# Fitting a nanobody to the helical face of a PIN domain

How does a binder cover exposed hydrophobic side chains while satisfying the polar and charged groups between them? Our target, a bacterial PIN domain-containing protein, poses this problem on a largely helical surface, where any polar group that gives up water needs a new partner. All structures and outcomes here are computed predictions, and none comes from an experiment.

Target sequence: MIGLDTNVLVRFLTQDDPLQSAQANAFIERQLSPAEPGIIGHIVLCEVGWVLSRAYGYSREQVADALGALLTCRDFQVESPDLGILALQDYRHGTADFSDYLLGRAHQRLGARYTVTFDRKAAEVSQFALLA

Starting nanobody: EVQLVESGGGLVQAGGSLRLSCAASGFTGPIQIMDWYRQAPGKQRVVVASILSNGVTAYSNSVKGRFTISRDNAKNTVYLQMNSLKPEDTAVYYCAAKESTGRFRYKSYWGQGTQVTVSS

The predicted pose of the binder on its target:
């Protein structure tokens, strides 16, 4: 199994660099399979979400669709993908960053009753409570 | 034309069980995600359970261990087995699907919902 860094996934998703995007495409299409998948950790998943939104100007729907493609691709194995799916659905219906929703779901998995935050957007879901 | 049709809702006593069904038809592309959402009176619609095309399932914390999502590919139907029902599970339950229509292109579909009422 082979780990995928954020920049490889960003080249693959955006196709913004003719050389590096072609290299990413070739690697993903030729060397990864369900039997030997590419690993995507939660840190990388969150970085992809942030980079697409902030650096590439993707709308929330575009970010959600890109992250959904990573979660459903047979050639990728995402860390704790059930948490990723729940966070993605929170993201589609909420206003906070994807990383906030993944944090909230991950803390619940660890036994947290809720996560305290100063972020009013994150506190709209029950995984969080506003600290003020 | 695409249709998601829920069935199996009703009135049940606390501690009881229900099985919701969602029959999907009319899709021309792969269905990547099928979900159950619920909306309690005065609340936002929230995800309850999801099943991905790769077989991964996810459950909200409030239903984990009590609800099971499954899919019958031969019937193109998704199920939600709901056990140990509580009054707080009372809601309209919606089936949803994400159909792939191209590279990173998806279309969302919703059913009309089925009422589940859990009495004490």
């Amino acid at each position: 199994m082979i780990g995928l860094d954020t920049n490889v996934l960003v080249r693959f998703l955006t196709q913004d660099d003719p050389l590096q995007s072609a290299q990413a495409n070739a690697f993903i299409e030729r060397q990864l399979s369900p039997a030997e998948p590419g690993i995507i950790g939660h840190i990388v998943l969150c970085e992809v979400g942030w980079v697409l939104s902030r650096a590439y100007g993707y709308s929330r729907e575009q970010v959600a669709d890109a992250l959904g493609a990573l979660l459903t691709c047979r050639d990728f194995q995402v860390e704790s993908p059930d948490l990723g799916i729940l966070a993605l659905q929170d993201y589609r219906h909420g206003t906070a960053d994807f990383s906030d929703y993944l944090l909230g779901r991950a803390h619940q998995r660890l036994g947290a009753r809720y996560t305290v935050t100063f972020d009013r957007k994150a506190a709209e879901v029950s995984q969080f409570a506003l600290l003020a | 034309e695409v249709q998601l049709v829920e069935s199996g809702g009703g009135l049940v006593q606390a501690g009881g069980s229900l099985r919701l069904s969602c029959a999907a038809s009319g899709f021309t592309g792969p269905i990547q995600i099928m979900d159950w959402y619920r909306q309690a009176p005065g609340k936002q619609r929230v995800v309850v359970a999801s099943i991905l095309s790769n077989g991964v399932t996810a459950y909200s914390n409030s239903v984990k261990g009590r609800f099971t999502i499954s899919r019958d590919n031969a019937k193109n139907t998704v199920y939600l087995q709901m056990n140990s029902l509580k009054p707080e599970d009372t809601a309209v339950y919606y089936c949803a699907a994400k159909e792939s229509t191209g590279r990173f292109r998806y279309k969302s579909y919703w059913g009309q919902g089925t009422q589940v009422t859990v009495s004490s």

Numbering runs sequentially along each chain, without an antibody scheme. Target residues are always marked as such, and all others belong to the nanobody. Each variant is built on the current lead, initially the starting design, and compared with it.

## CDR2 and the neighbouring loops

Problem: What does S50E+L52V do in CDR2?

Solution: The modelled interaction gets much weaker. S50 only grazes target I85 and Q89, while L52 rests against target L71, T72 and I85. The variant has no reliable placement, so we can only infer that valine falls short of this patch, or that glutamate brings an unwelcome charge beside it.

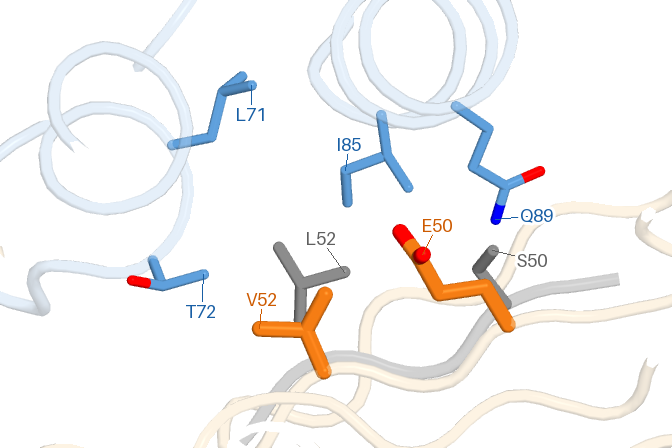
L52V and S50E near target L71, T72, I85 and Q89, with old side chains gray, new ones orange and target residues blue. Each close-up shows one of several predicted models, with close polar atoms joined by dashes; the description keeps to bonds found in a majority of the models.

Problem: How does Q32Y+R103P, spanning CDR1 and CDR3, fare?

Solution: It is expected to hurt badly. Q32 lies against target T72, and R103 touches target Q15 and hydrogen-bonds to the backbone of target F12. The new contacts are uncertain. Proline may distort CDR3 as well as shorten its reach, but tyrosine could share the blame.

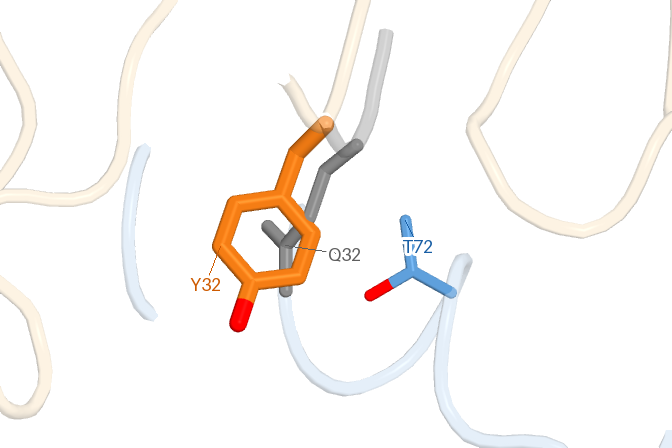
Q32Y beside target T72.

Problem: What about I33T+N54W, in CDR1 and CDR2?

Solution: The modelled interaction weakens. I33 contacts target T72, and N54 hydrogen-bonds to the backbone of target L71. Threonine offers less hydrophobic surface and tryptophan needs much more room. Either could matter, and no dependable complex emerges to distinguish them.

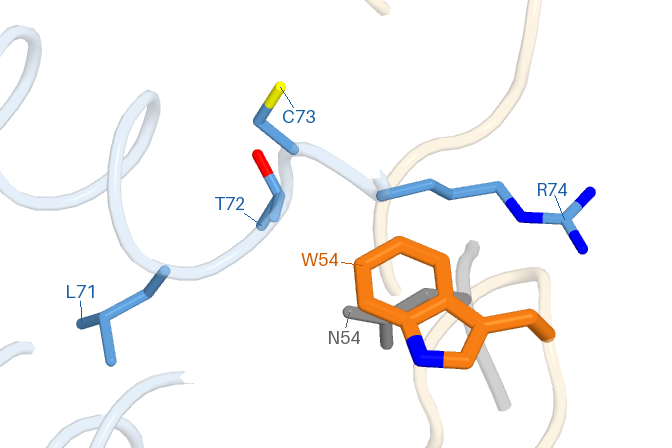
N54W with target L71, T72, C73 and R74.

Problem: Suppose two CDR2 side chains grow, with L52F+Y59W. What follows?

Solution: The pair is expected to hurt. L52 sits among target L71, T72 and I85, whereas Y59 just brushes target L86. Larger rings may crowd this face, although their positions cannot be predicted with confidence.

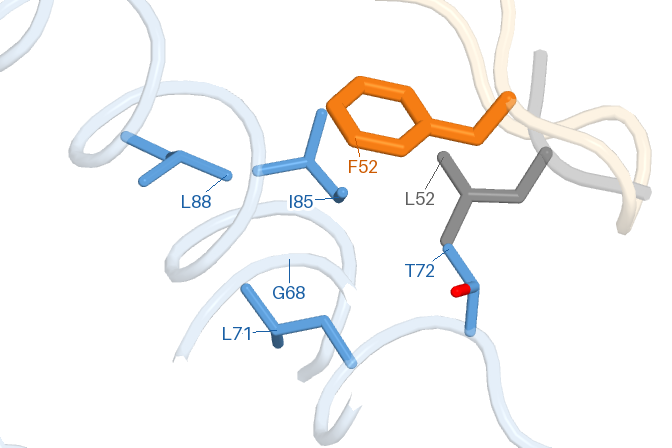
L52F among target G68, L71, T72, I85 and L88.

Problem: Does removing one methyl group from CDR2, with T57S, matter?

Solution: Yes, the modelled interaction gets weaker. T57 hardly reaches target D82, and the variant has no clear docking position, so contacts do not explain the loss. Perhaps the branched threonine steadies the local backbone.

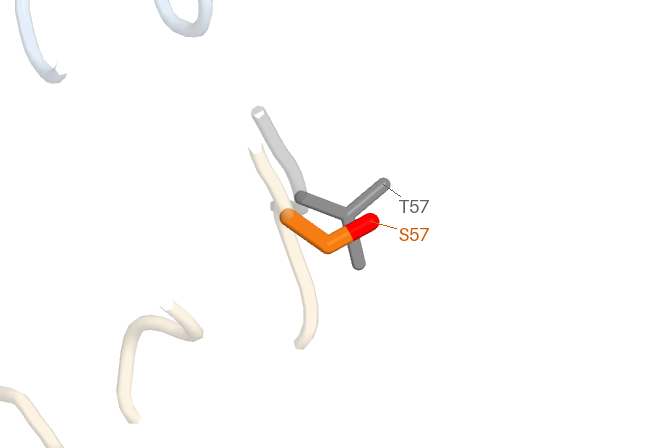
T57S, with no target residue close enough to draw.

Problem: What comes of S50Y+F104W, in CDR2 and CDR3?

Solution: A much weaker modelled interaction results. The small S50 skims target I85 and Q89, and F104 nestles against target F12, L13 and A69. Either site may lack room for more bulk, but the variant's placement is too uncertain to tell.

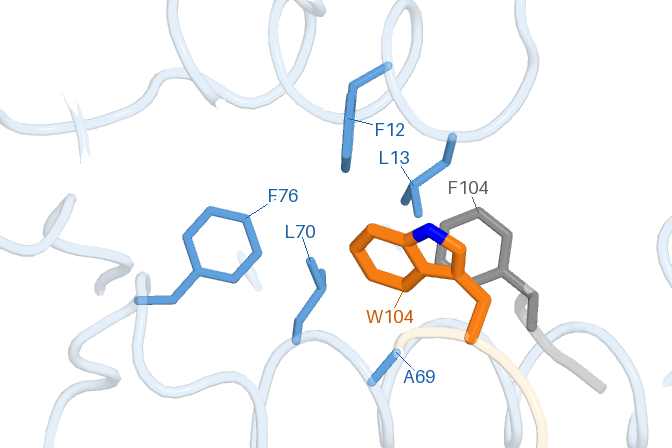
F104W near target F12, L13, A69, L70 and F76.

Problem: How does CDR2 respond to N54T+V56I?

Solution: The modelled interaction gets stronger, and this variant becomes the current lead. Position 54 trades its hydrogen bond to the backbone of target L71 for packing against target T72. Position 56 keeps target P81 but loses target I85. Threonine may fit this surface better, though the pair alone cannot assign credit.

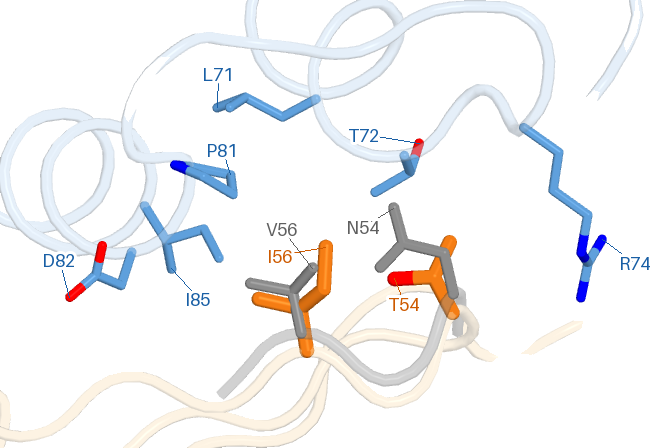
V56I and N54T with target L71, T72, R74, P81, D82 and I85.

## The polar side chains of CDR1

Problem: What happens when D35N turns an acid into an amide?

Solution: The mutation is expected to hurt greatly. D35 hydrogen-bonds to target Q89, and with N35 the complex is no longer confidently placed. Since size barely changes, the charge or the paired acceptor oxygens of aspartate probably matter.

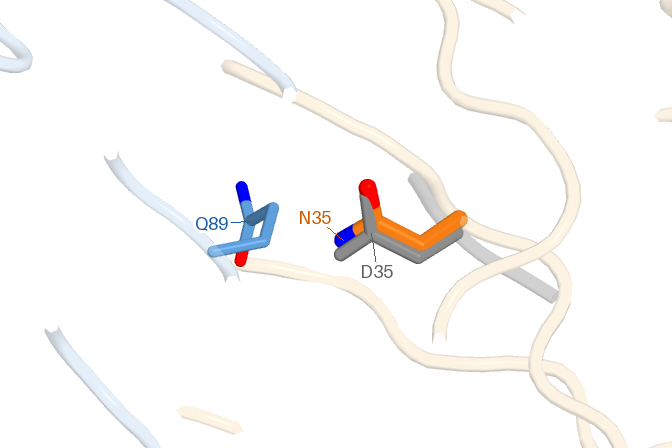
D35N beside target Q89.

Problem: And when Q32E turns an amide into an acid?

Solution: This is expected to help, and E32 joins the current lead. Q32 hydrogen-bonds to target T72 in the preceding lead, whereas E32 packs against it. That exchange does not readily explain the gain. The negative charge may suit the surroundings, but no salt bridge appears.

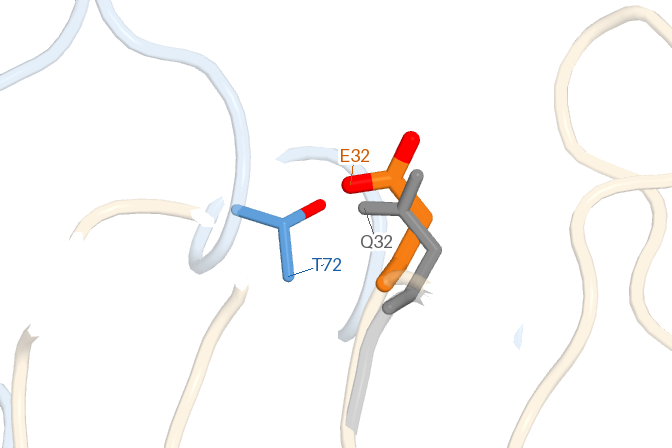
Q32E beside target T72.

## CDR3 and the CDR2 turn

Problem: What do two tyrosines, T54Y+F104Y, bring to these loops?

Solution: The modelled interaction becomes far weaker. Y54 keeps target T72 and R74 and adds a hydrogen bond to the backbone of target L71. Y104 keeps target F12 and L13 but loses target A69, perhaps because a hydroxyl suits this hydrophobic patch poorly.

Elsewhere, R103 swaps its hydrogen bond to target F12 for packing and gains a salt bridge to target E29. L52 leaves target L71, and S53 loses a backbone hydrogen bond to target R74. New polar contacts evidently do not guarantee a better prediction.

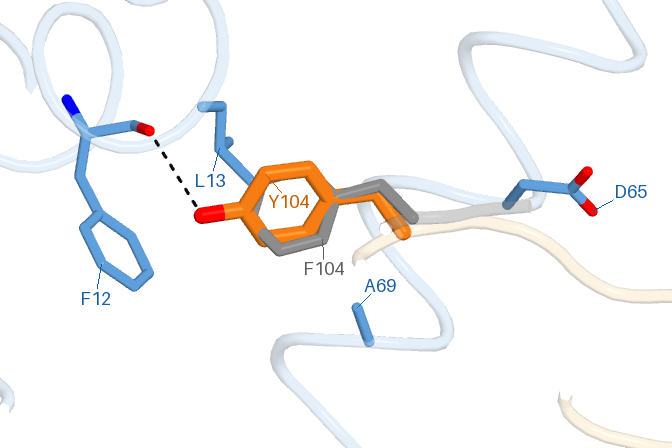
F104Y with target F12, L13, D65 and A69.

Problem: What if I56V restores the original valine?

Solution: The modelled interaction is essentially unchanged, and the current lead keeps I56. Both side chains rest on target P81, so the extra carbon seems dispensable. This suggests that N54T supplies most of the gain in N54T+V56I.

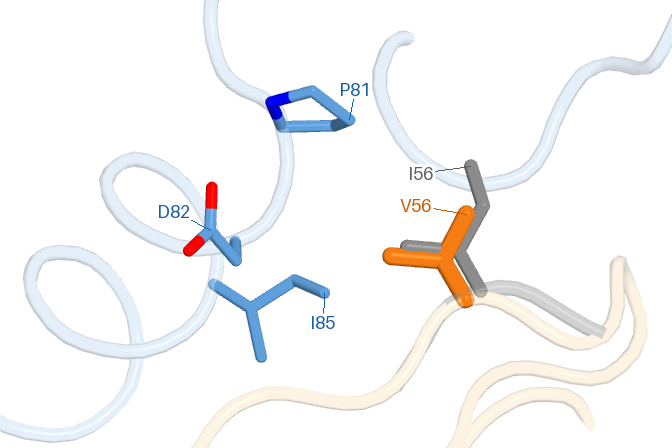
I56V near target P81, D82 and I85.

Problem: How does R103Y, an aromatic ring in place of a charge, affect CDR3?

Solution: It is expected to hurt severely. R103 reaches target Q15 and the backbone of target F12, while Y103 holds no consistent contact. E32 also slips off target T72. Arginine's flexible length or its charge seems important here.

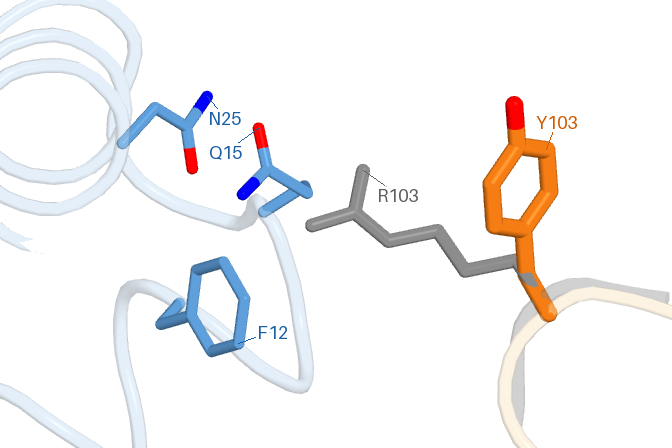
R103Y with target F12, Q15 and N25.

Problem: Further along CDR3, what is the effect of Y106I?

Solution: It weakens the modelled interaction. In the current lead, Y106 lies across target D65 and A69, with a backbone hydrogen bond to the former. I106 touches only target G68. L52 also loses target L71, A58 loses target I85, and R103 loses its bond to target F12. A flat ring probably covers this helix better than a branched chain does.

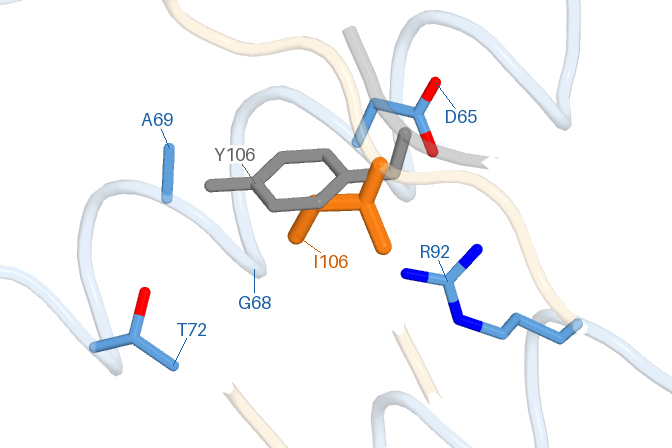
Y106I among target D65, G68, A69, T72 and R92.

Problem: Where does S53Y+F104W take the design?

Solution: The modelled interaction gets much weaker. Y53 packs against target R74 in place of serine's backbone hydrogen bond, and L52 loses target L71. W104 still meets target F12, L13 and A69, though having the same partners need not mean fitting as well. Both variants containing F104W fare poorly, but neither isolates it.

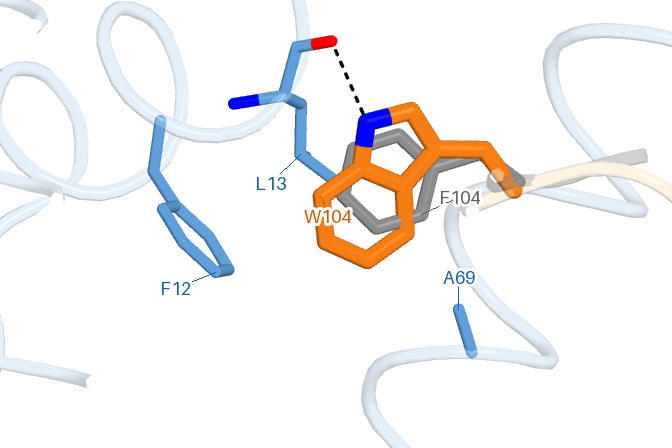
F104W against target F12, L13 and A69.

Problem: What should we expect from T54H+Y106F, in CDR2 and CDR3?

Solution: The pair is expected to help, and it enters the current lead. H54 keeps threonine's contacts with target T72 and R74. F106 retains target D65 and A69, including the backbone hydrogen bond, and adds target G68. The ring may settle closer without its hydroxyl, though histidine could also contribute. The gain comes despite L52 losing target L71, and S53 and R103 losing their hydrogen bonds to target R74 and F12, respectively.

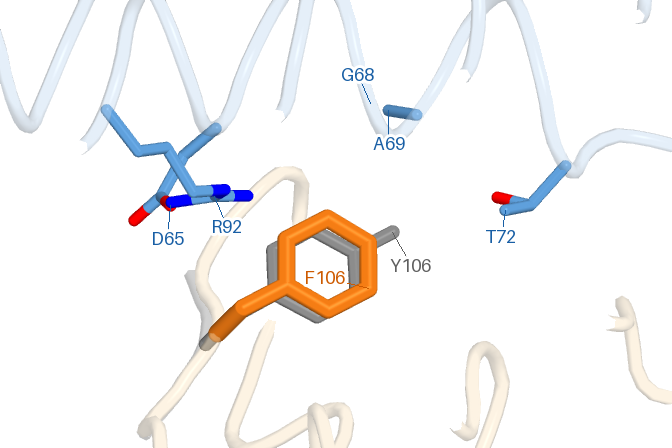
Y106F among target D65, G68, A69, T72 and R92.

Problem: How does CDR3 take to smaller side chains, with R103S+F106L?

Solution: The modelled interaction weakens sharply, so neither mutation is kept. R103 leans on target Q15, whereas S103 finds no lasting partner. L106 keeps target G68 but gives up target D65 and A69. Both losses echo the single mutations at these positions, so both probably contribute.

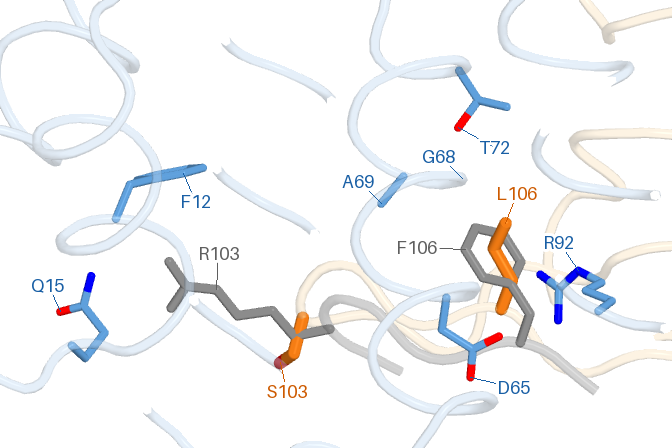
F106L and R103S with target F12, Q15, D65, G68 and A69.

## The whole interface

The best design carries Q32E+N54H+V56I+Y106F relative to the start. Its modelled interaction is far stronger, and its interface is confidently predicted.

Final nanobody: EVQLVESGGGLVQAGGSLRLSCAASGFTGPIEIMDWYRQAPGKQRVVVASILSHGITAYSNSVKGRFTISRDNAKNTVYLQMNSLKPEDTAVYYCAAKESTGRFRFKSYWGQGTQVTVSS

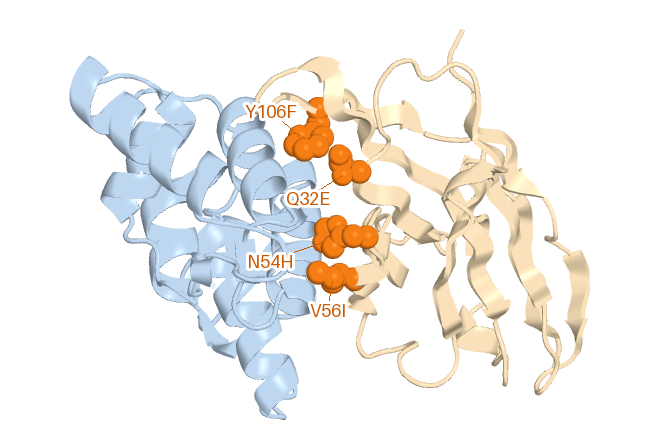
The final complex, with the target pale blue, the nanobody pale orange and side chains that differ from the start as orange spheres.

What, then, does this target want? In CDR3, the predictions favor phenylalanine at 104 against target F12, L13 and A69, an aromatic ring at 106 along target D65, G68 and A69, and arginine at 103 beside target Q15. In CDR1, they favor glutamate at 32 and aspartate at 35, the latter bonding to target Q89. Framework Y37 bonds to target Q89 and H93, and W110 rests on target H93, although no variant tests either.

In CDR2, the predictions favor keeping leucine at 52 against target T72 and I85, histidine or threonine at 54 against target T72 and R74, and either valine or isoleucine at 56 against target P81.

They argue against an amide at 35, serine at 57, tyrosine or short side chains at 103, and aliphatic side chains at 106. Larger residues at 50, 53 and 104 also look unfavorable, with less certainty, because they appear only in paired mutations.